# Side-chain changes in a nanobody designed against a DUF1653 protein

The target is a DUF1653 domain-containing protein from an Alphaproteobacteria bacterium; the sequence used may be a single domain of it.

Target sequence: MTEPTRQFSTYRHYQGGVYLVLTQGVHTETGEDLTVYACALSGKVFCRPTAMFHEVITENGYQGPRFIPFAQTYTKAQCKSLRYDDTAN

Starting nanobody (VHH): QVQLVETGGGLVQAGGSLRLSCAASGNIFSKSLMGWYRQAPGKQRELVAAINPRGLPLYADSVQGRFTISRDNAKNAVYLQMNSLTPEDTAVYFCNANRPGYGDPDYSDSYWGQGTQVTVSS

Predicted starting complex, target first:
């Protein structure tokens, strides 16, 4: 089954980074729901518990969502430039 | 030591254009997510646009289609072309360089300029 063109939800981390949610998963040993997301800078993929991704926090003089959603999304083709490369210019 | 220096702010009439520039010193520019943020009186600082090292841009909804972010990695500079300006765009605009660590997205190096005032009169 072929998927249609995928768009990825965009979030700003409260400390300034930009990230794309790629998918959701389940930790096979604990059953915990996970959010899988990529750094827009490096293309590196991270996982964390979905509840933690959407957590409202009070840290470093900030109160609000850990990740702030944006309406803009990206296609898979646009995300090819997410990959970090030491020679990138 | 990292310095970000914004230029290009000023007073412009509604419907007009401005181009902001940010020059970065130090060795971090080519590996950073570069961005423009703005803060209007009585409001929180908000992201306007960001661009990664390979040119993938991100825009706030309120500026999509009117603003264009670009970067020149050879000159260590990032630019914001602002067209069709309205009084709602009036704010101090800040340049940002963000380099999250590979091991922990909650701990990143973030550098800020001093800001440049943009005022859009009706």
């Amino acid at each position: 089954m072929t998927e249609p063109t995928r768009q990825f939800s965009t979030y700003r981390h409260y400390q300034g980074g930009v990230y794309l949610v790629l998918t959701q998963g389940v930790h096979t040993e604990t059953g915990e729901d996970l959010t899988v997301y990529a750094c827009a800078l490096s293309g590196k993929v991270f996982c964390r518990p979905t509840a933690m991704f959407h957590e409202v926090i009070t840290e470093n003089g900030y109160q609000g969502p850990r990740f702030i959603p944006f309406a803009q999304t990206y296609t898979k083709a646009q995300c090819k430039s997410l990959r970090y490369d030491d020679t990138a210019n | 030591q990292v310095q970000l220096v914004e230029t290009g702010g000023g007073l412009v009439q509604a419907g007009g254009s401005l181009r902001l520039s940010c020059a970065a010193s130090g060795n971090i520019f080519s590996k950073s997510l570069m961005g423009w943020y703005r803060q209007a009186p009585g409001k929180q600082r908000e992201l306007v646009a960001a661009i990664n090292p390979r040119g993938l841009p991100l825009y706030a909804d309120s500026v999509q289609g009117r603003f264009t972010i670009s970067r020149d990695n050879a000159k260590n500079a990032v630019y914001l072309q602002m067209n069709s300006l309205t009084p709602e765009d009036t704010a101090v605009y800040f340049c940002n360089a963000n380099r999250p660590g590979y091991g922990d997205p909650d701990y990143s190096d973030s550098y800020w300029g001093q800001g440049t005032q943009v005022t859009v009169s009706s």

The site covers strands carrying target Val18, Tyr19 and Arg48, loops carrying Gln15, Leu41 and Tyr74, and a helix around Ser81. Numbering is sequential along each chain and follows no antibody scheme.

All structures and binding outcomes here are computed predictions, not measurements. Each trial changes one binder residue in the template, meaning the best design so far.

## Contacts at target Leu41, Lys44 and Gln15

Trial 1 changes Pro53 to Arg in CDR2, where the proline rests against target Leu41. The change makes no appreciable difference to predicted binding, and the template stands. Arginine also rests on Leu41, and binder Pro100 picks up target Cys39. The aliphatic part of arginine probably substitutes for the proline ring.

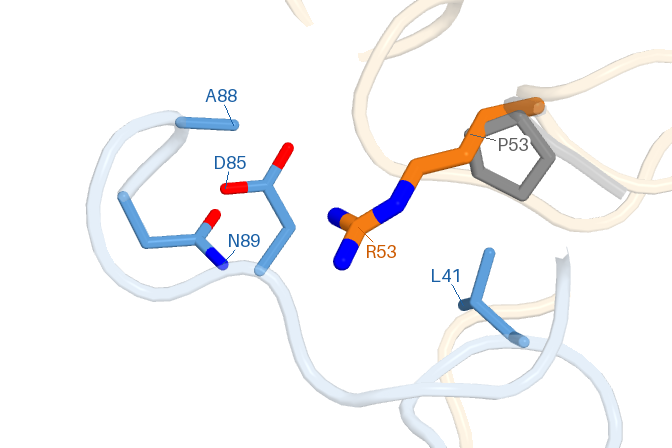
Pro53 to Arg near target Leu41, Asp85, Ala88 and Asn89, with the old side chain gray, the new one orange and target residues blue. Throughout, dashed lines are the polar contacts of just the one model drawn; the text counts only contacts that most of the models share.

Trial 2 changes Gly103 to Tyr in CDR3, where the glycine only grazes target Lys44. Against the template, computed binding is judged far better, and this variant becomes the template. The tyrosine lies against Lys44, binder Pro100 gains target Gly17 and Cys39, and the backbone of binder Pro105 forms a hydrogen bond with target Tyr19. An aromatic ring suits lysine's long side chain, and replacing glycine may also steady the loop.

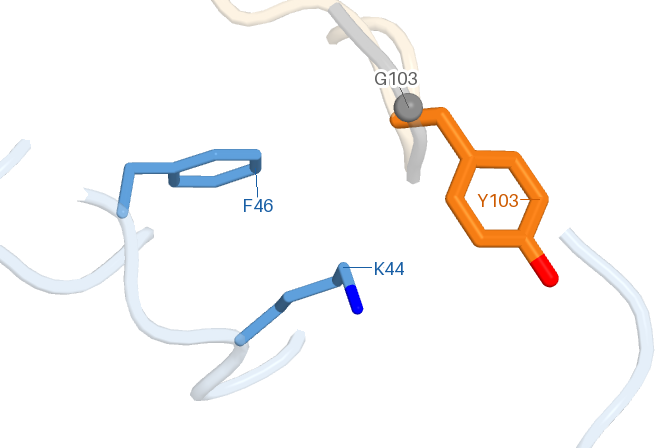
Gly103 to Tyr beside target Lys44 and Phe46.

Trial 3 changes Ser110 to Asn, at a CDR3 position that scarcely reaches target Gln15. It counts as a predicted gain and joins Tyr103 in the template. Asparagine forms a hydrogen bond with the Gln15 backbone, although binder Pro100 loses target Cys39. The longer amide side chain apparently spans a gap that serine cannot.

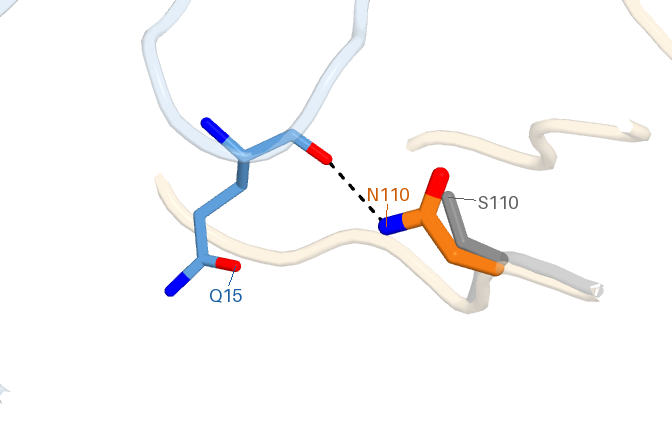
Ser110 to Asn beside target Gln15.

## The target's strands and the region around Tyr74

Trial 4 changes Leu58 to Phe in CDR2. The leucine sits among target Thr10, Val18, Phe70 and Gln72. In the computed evaluation the change hurts binding, so leucine stays. The ring keeps Thr10 and Val18 but trades Phe70 and Gln72 for Ala40 and Tyr74, and binder Pro57 loses its backbone hydrogen bond to Gln72. The larger group seems to displace the neighboring backbone.

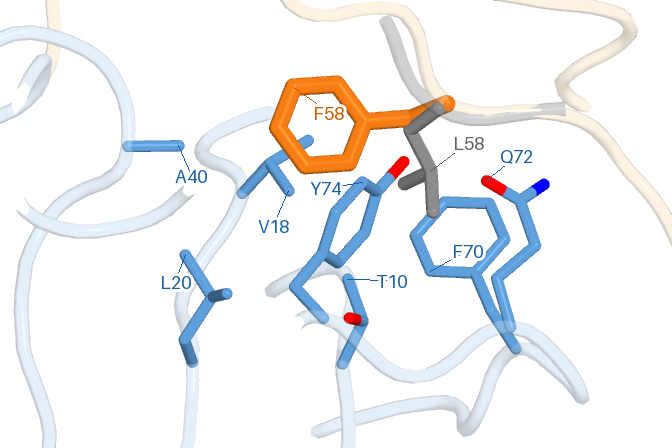
Leu58 to Phe among target Thr10, Val18, Ala40, Phe70, Gln72 and Tyr74.

Trial 5 changes Asn98 to Arg in CDR3. The asparagine forms a hydrogen bond with the backbone of target Gln15 and lies against Gly16. This renders the binder far less sticky toward the target in the model, and it is discarded. The variant cannot be placed reliably, so its contacts are unknown. Arginine may simply be too long for a position so near the target backbone.

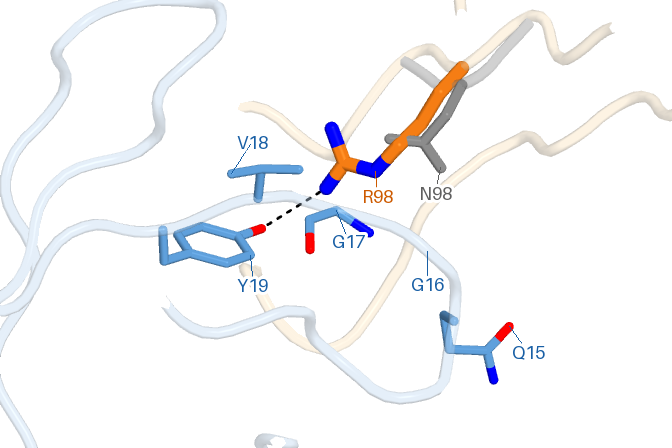
Asn98 to Arg beside the target segment from Gln15 to Tyr19.

Trial 6 changes Leu58 to Asn, again amid target Thr10, Val18, Phe70 and Gln72. Predicted affinity falls steeply, and the template is unchanged. Asparagine forms hydrogen bonds with target Thr10 and Tyr74 and still touches Phe70, but gives up Val18 and Gln72. The polar bonds probably fail to repay the lost nonpolar packing. Together with trial 4, this suggests that both shape and hydrophobicity matter here.

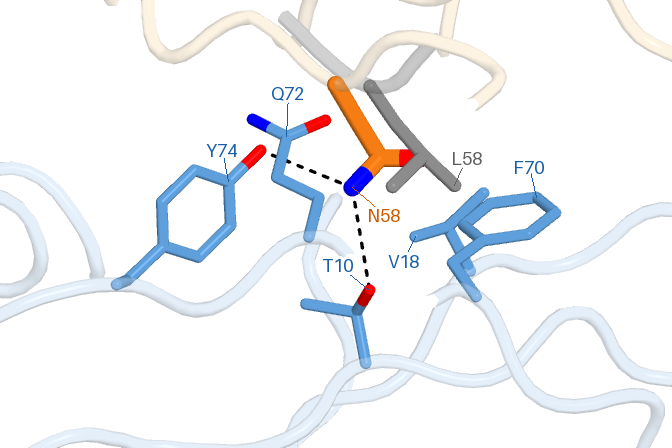
Leu58 to Asn among target Thr10, Val18, Phe70, Gln72 and Tyr74.

Trial 7 changes Leu56 to Asn in CDR2, where the leucine nestles against target Tyr74 and Gln78. The change makes predicted binding much weaker and is dropped. Asparagine only brushes target Ser81 and Leu82. Binder Asn52 loses its hydrogen bond to the target Ala40 backbone, and binder Pro57 loses its backbone bonds to Gln72 and Tyr74. Leucine's packing may hold this whole stretch of CDR2 in place.

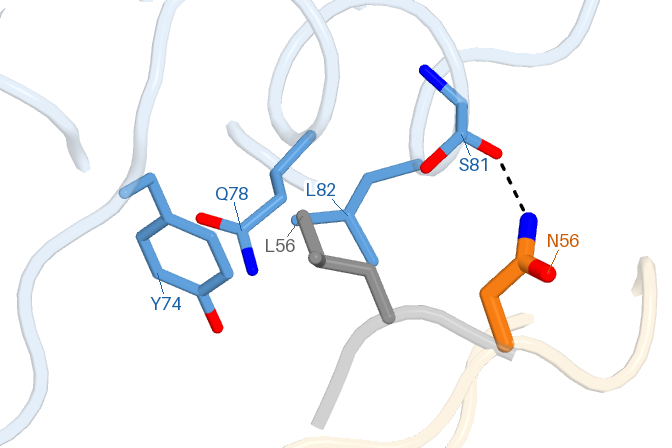
Leu56 to Asn near target Tyr74, Gln78, Ser81 and Leu82.

## Contacts along the three CDR loops

Trial 8 changes Lys31 to Ser in CDR1, where the lysine makes only glancing contact with target Leu41 and Thr87. Computed binding is judged worse than the template's, so lysine remains. Serine keeps just the faint touch on Leu41. Such marginal contacts do not explain the loss.

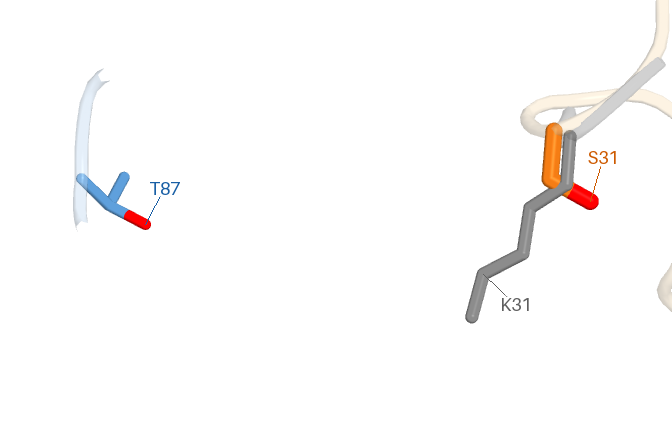
Lys31 to Ser near target Thr87.

Trial 9 changes Leu56 to Tyr, replacing the side chain that meets target Tyr74 and Gln78. It counts as a predicted loss and is not kept. Tyrosine finds no stable contact with the target, binder Asn52 loses its bond to target Ala40, and binder Asp61 leaves target Ala71. The ring probably does not fit the space that leucine occupies.

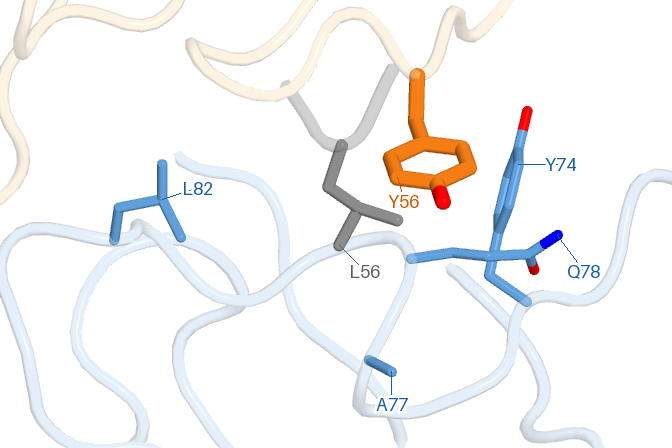
Leu56 to Tyr near target Tyr74, Ala77, Gln78 and Leu82.

Trial 10 changes Ser108 to Val in CDR3, where the serine lies against target Gln15. On evaluation, the change hurts predicted binding badly and is rejected. Valine still meets Gln15, but binder Tyr103 comes away from target Lys44. A branched, nonpolar side chain may distort the loop, though the contacts hardly account for so large an effect.

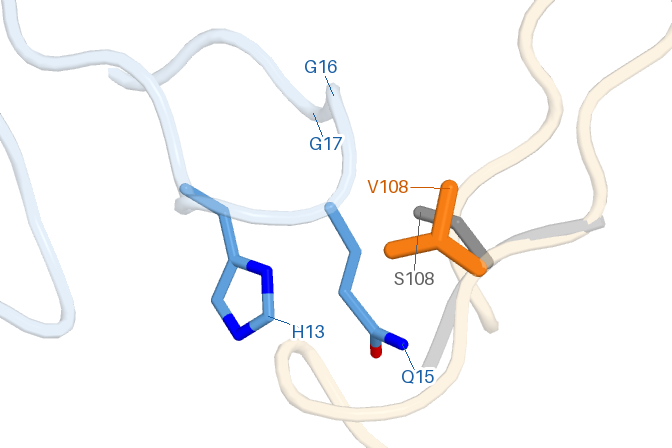
Ser108 to Val near target His13, Gln15, Gly16 and Gly17.

Trial 11 changes Pro53 to Ser, at the CDR2 contact with target Leu41. This leaves the binder less sticky in the model, and proline is retained. Serine barely reaches Leu41, although binder Asn52 now touches it, and binder Pro100 loses target Gly17. Since arginine is tolerated in trial 1, the position probably needs enough aliphatic surface to cover Leu41 more than it needs proline's rigidity.

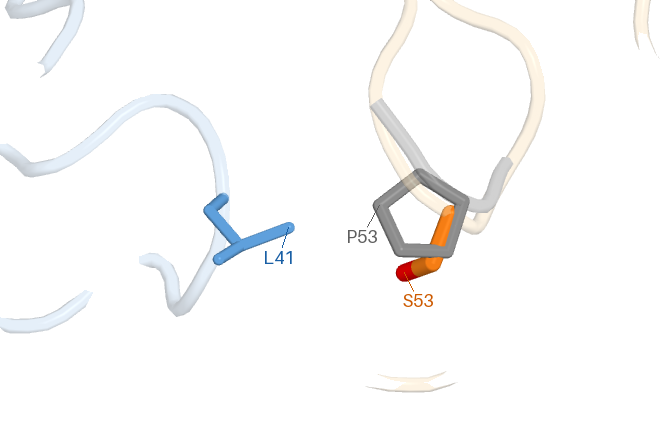
Pro53 to Ser beside target Leu41.

Trial 12 changes Ser108 to Gly, removing the side chain that rests on target Gln15. Computed affinity drops sharply, so serine stays. Glycine hardly touches Gln15, and binder Pro105 loses its backbone hydrogen bond to target Tyr19. As with valine, a contact elsewhere in CDR3 suffers, which suggests that serine helps set the loop's shape.

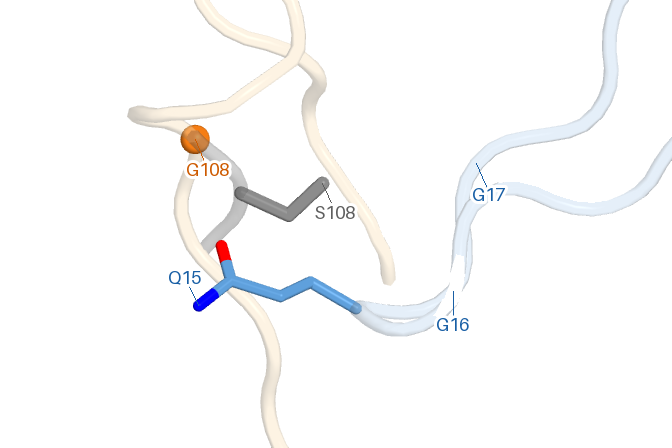
Ser108 to Gly near target Gln15, Gly16 and Gly17.

Trial 13 changes Ala50 to Trp in CDR2, where the alanine just skims target Val18. The change makes predicted binding weaker and is set aside. Tryptophan presses on target Val18 and Ala40, and binder Leu33 and Pro100 gain target Leu41 and Cys39 respectively, while binder Asp61 loses target Ala71. The bulky ring may shift how the binder sits, offsetting the added contact.

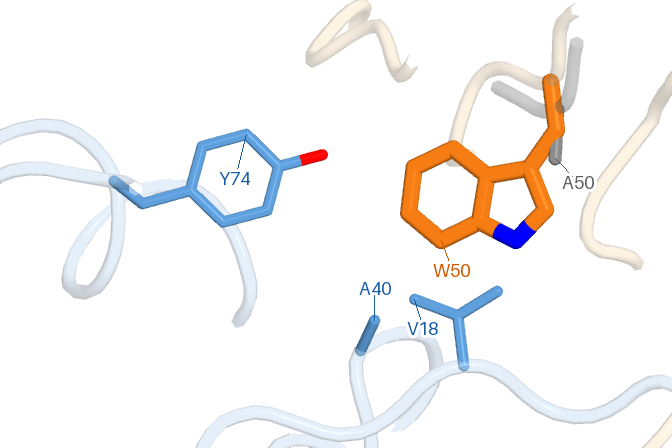
Ala50 to Trp near target Val18, Ala40 and Tyr74.

Trial 14 changes Tyr103 to Gly, restoring the starting residue where the ring lies against target Lys44. Predicted binding is judged worse, and the template keeps tyrosine. Glycine only grazes target Lys44 and Phe46. This agrees with trial 2 and indicates that the ring still contributes with binder Asn110 present.

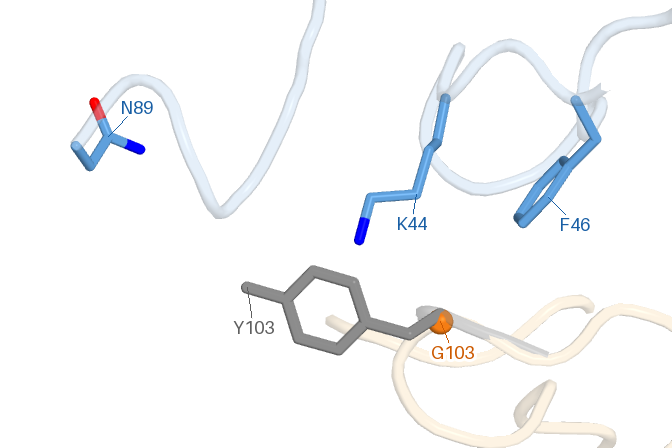
Tyr103 to Gly near target Lys44, Phe46 and Asn89.

Trial 15 changes Leu56 to Phe, at the contact with target Tyr74 and Gln78. It ranks as a loss in predicted binding and is not adopted. Phenylalanine keeps both partners and adds target Ser81 and Leu82. However, binder Pro57 loses its backbone bond to target Gln72, and binder Leu58 leaves Thr10 and Gln72. All the replacements for Leu56 disturb neighboring contacts, so leucine probably suits the seating of CDR2 best.

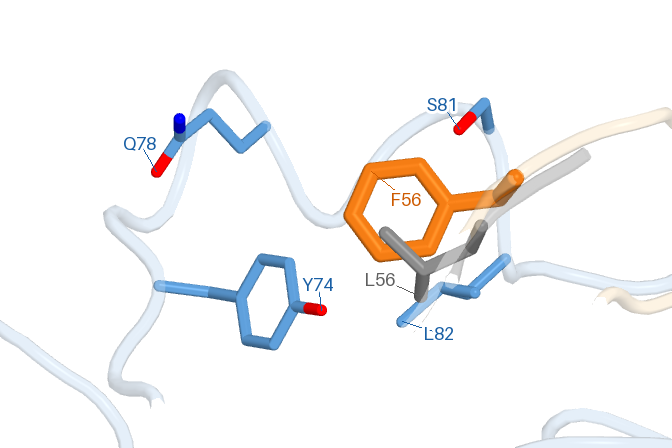
Leu56 to Phe among target Tyr74, Gln78, Ser81 and Leu82.

## CDR3 against target His13, Gln15 and the basic residues

Trial 16 changes Asp106 to Arg. The aspartate forms a hydrogen bond with target His13 and salt bridges with Arg48 and Arg66. In the computed evaluation the change hurts binding severely, and it is discarded. Arginine only brushes His13, Gln15 and Arg48. Binder Tyr103 leaves target Lys44, and binder Pro105 loses its backbone bond to His13. The reversed charge probably replaces attraction with repulsion.

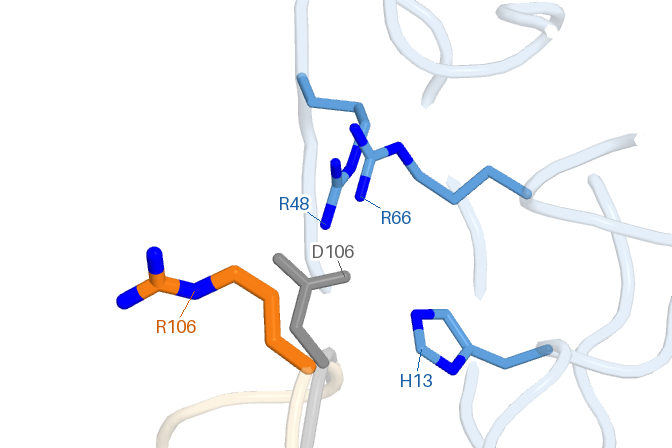
Asp106 to Arg near target His13, Arg48 and Arg66.

Trial 17 changes Ser108 to Tyr, at the contact with target Gln15. The model finds the binder less sticky, and the template stands. Tyrosine forms hydrogen bonds with target His13 and Tyr19 and lies against both, as well as Gln15 and Gly17. Meanwhile, binder Pro100, Tyr103 and Pro105 lose their links to target Gly17, Lys44 and His13, respectively. The new contacts may soften the penalty relative to valine or glycine, but the loop again appears disturbed.

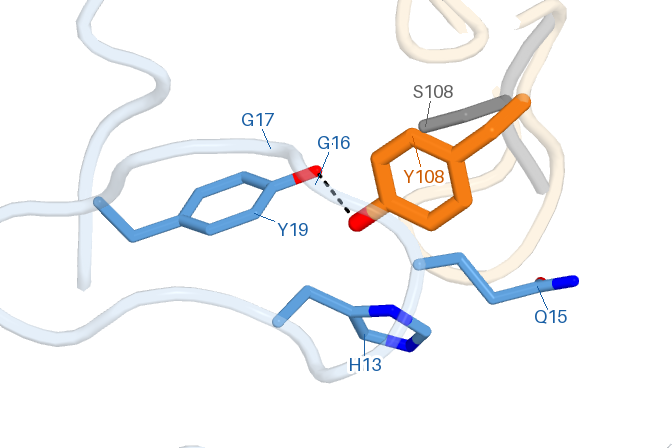
Ser108 to Tyr among target His13, Gln15, Gly16, Gly17 and Tyr19.

Trial 18 changes Tyr102 to Asn, where the ring rests on target Ser42 and Lys44. Predicted affinity is roughly preserved, and with no clear gain the template keeps tyrosine. Asparagine barely meets target Lys44 and Phe46, and binder Pro105 loses its backbone bond to target Tyr19. This ring seems to contribute less than that of Tyr103, although the contacts do not show why.

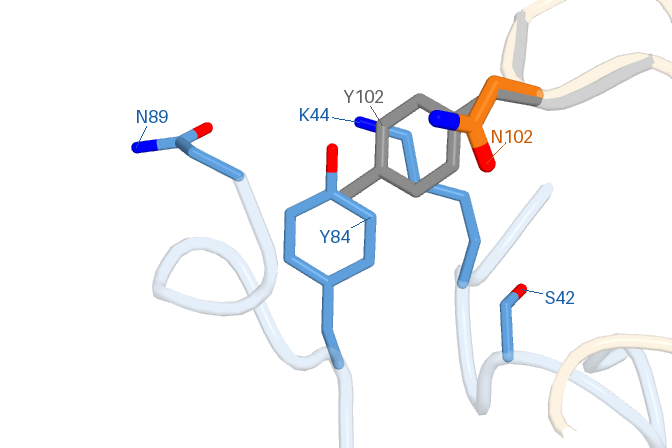
Tyr102 to Asn near target Ser42, Lys44, Tyr84 and Asn89.

Trial 19 changes Asp106 to Gly, removing the carboxylate that engages target His13, Arg48 and Arg66. The change makes predicted binding far weaker and is rejected. Glycine only skims His13 and Gln15, the salt bridges vanish, and binder Pro105 loses its backbone bond to His13. Because glycine adds no positive charge, losing the carboxylate probably explains much of the result in trial 16 as well.

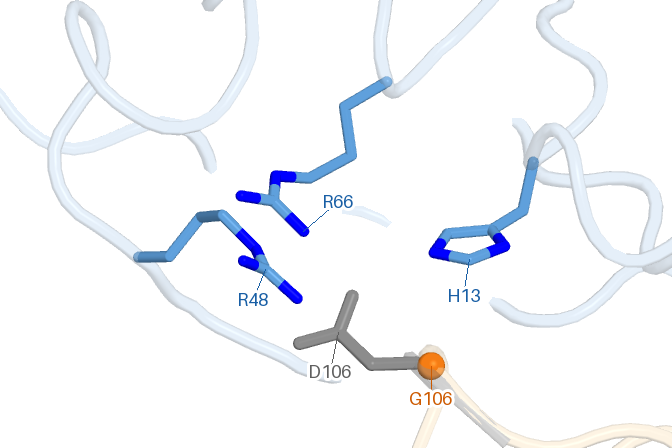
Asp106 to Gly near target His13, Arg48 and Arg66.

## The complete interface

The best design is the template from trial 3, carrying Gly103 to Tyr and Ser110 to Asn. Its predicted binding is far better than that of the starting nanobody, and its modelled interface is moderately confident.

Final sequence: QVQLVETGGGLVQAGGSLRLSCAASGNIFSKSLMGWYRQAPGKQRELVAAINPRGLPLYADSVQGRFTISRDNAKNAVYLQMNSLTPEDTAVYFCNANRPGYYDPDYSDNYWGQGTQVTVSS

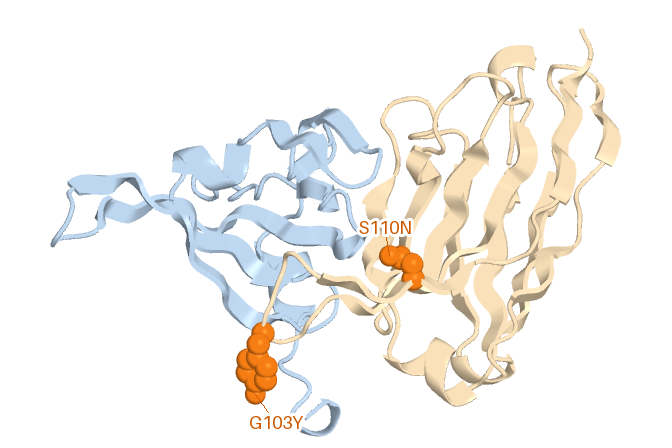
The final complex, with the target pale blue, the binder pale orange and the changed side chains, Tyr103 and Asn110, as orange spheres.

## What the target wants from a binder

In CDR3, the predictions favor an acidic side chain at binder position 106, facing target His13, Arg48 and Arg66, and an aromatic ring at 103 against target Lys44. Along the target's Gln15 loop, they favor compact polar residues: asparagines at 98 and 110 to bond with the backbone, and serine at 108. Position 102 tolerates either tyrosine or asparagine.

In CDR2, they favor leucine at 56 against target Tyr74 and Gln78, leucine at 58 against target Val18 and Phe70, and enough aliphatic surface at 53 to cover target Leu41. Alanine at 50 and CDR1's lysine at 31 are preferred over the single alternative tried at each.

The predictions disfavor removing or reversing the charge at 106, arginine at 98, asparagine in place of either leucine, and glycine or valine at 108. They also disfavor the aromatic rings tried at 50, 56, 58 and 108, where any new contacts come at the expense of existing ones.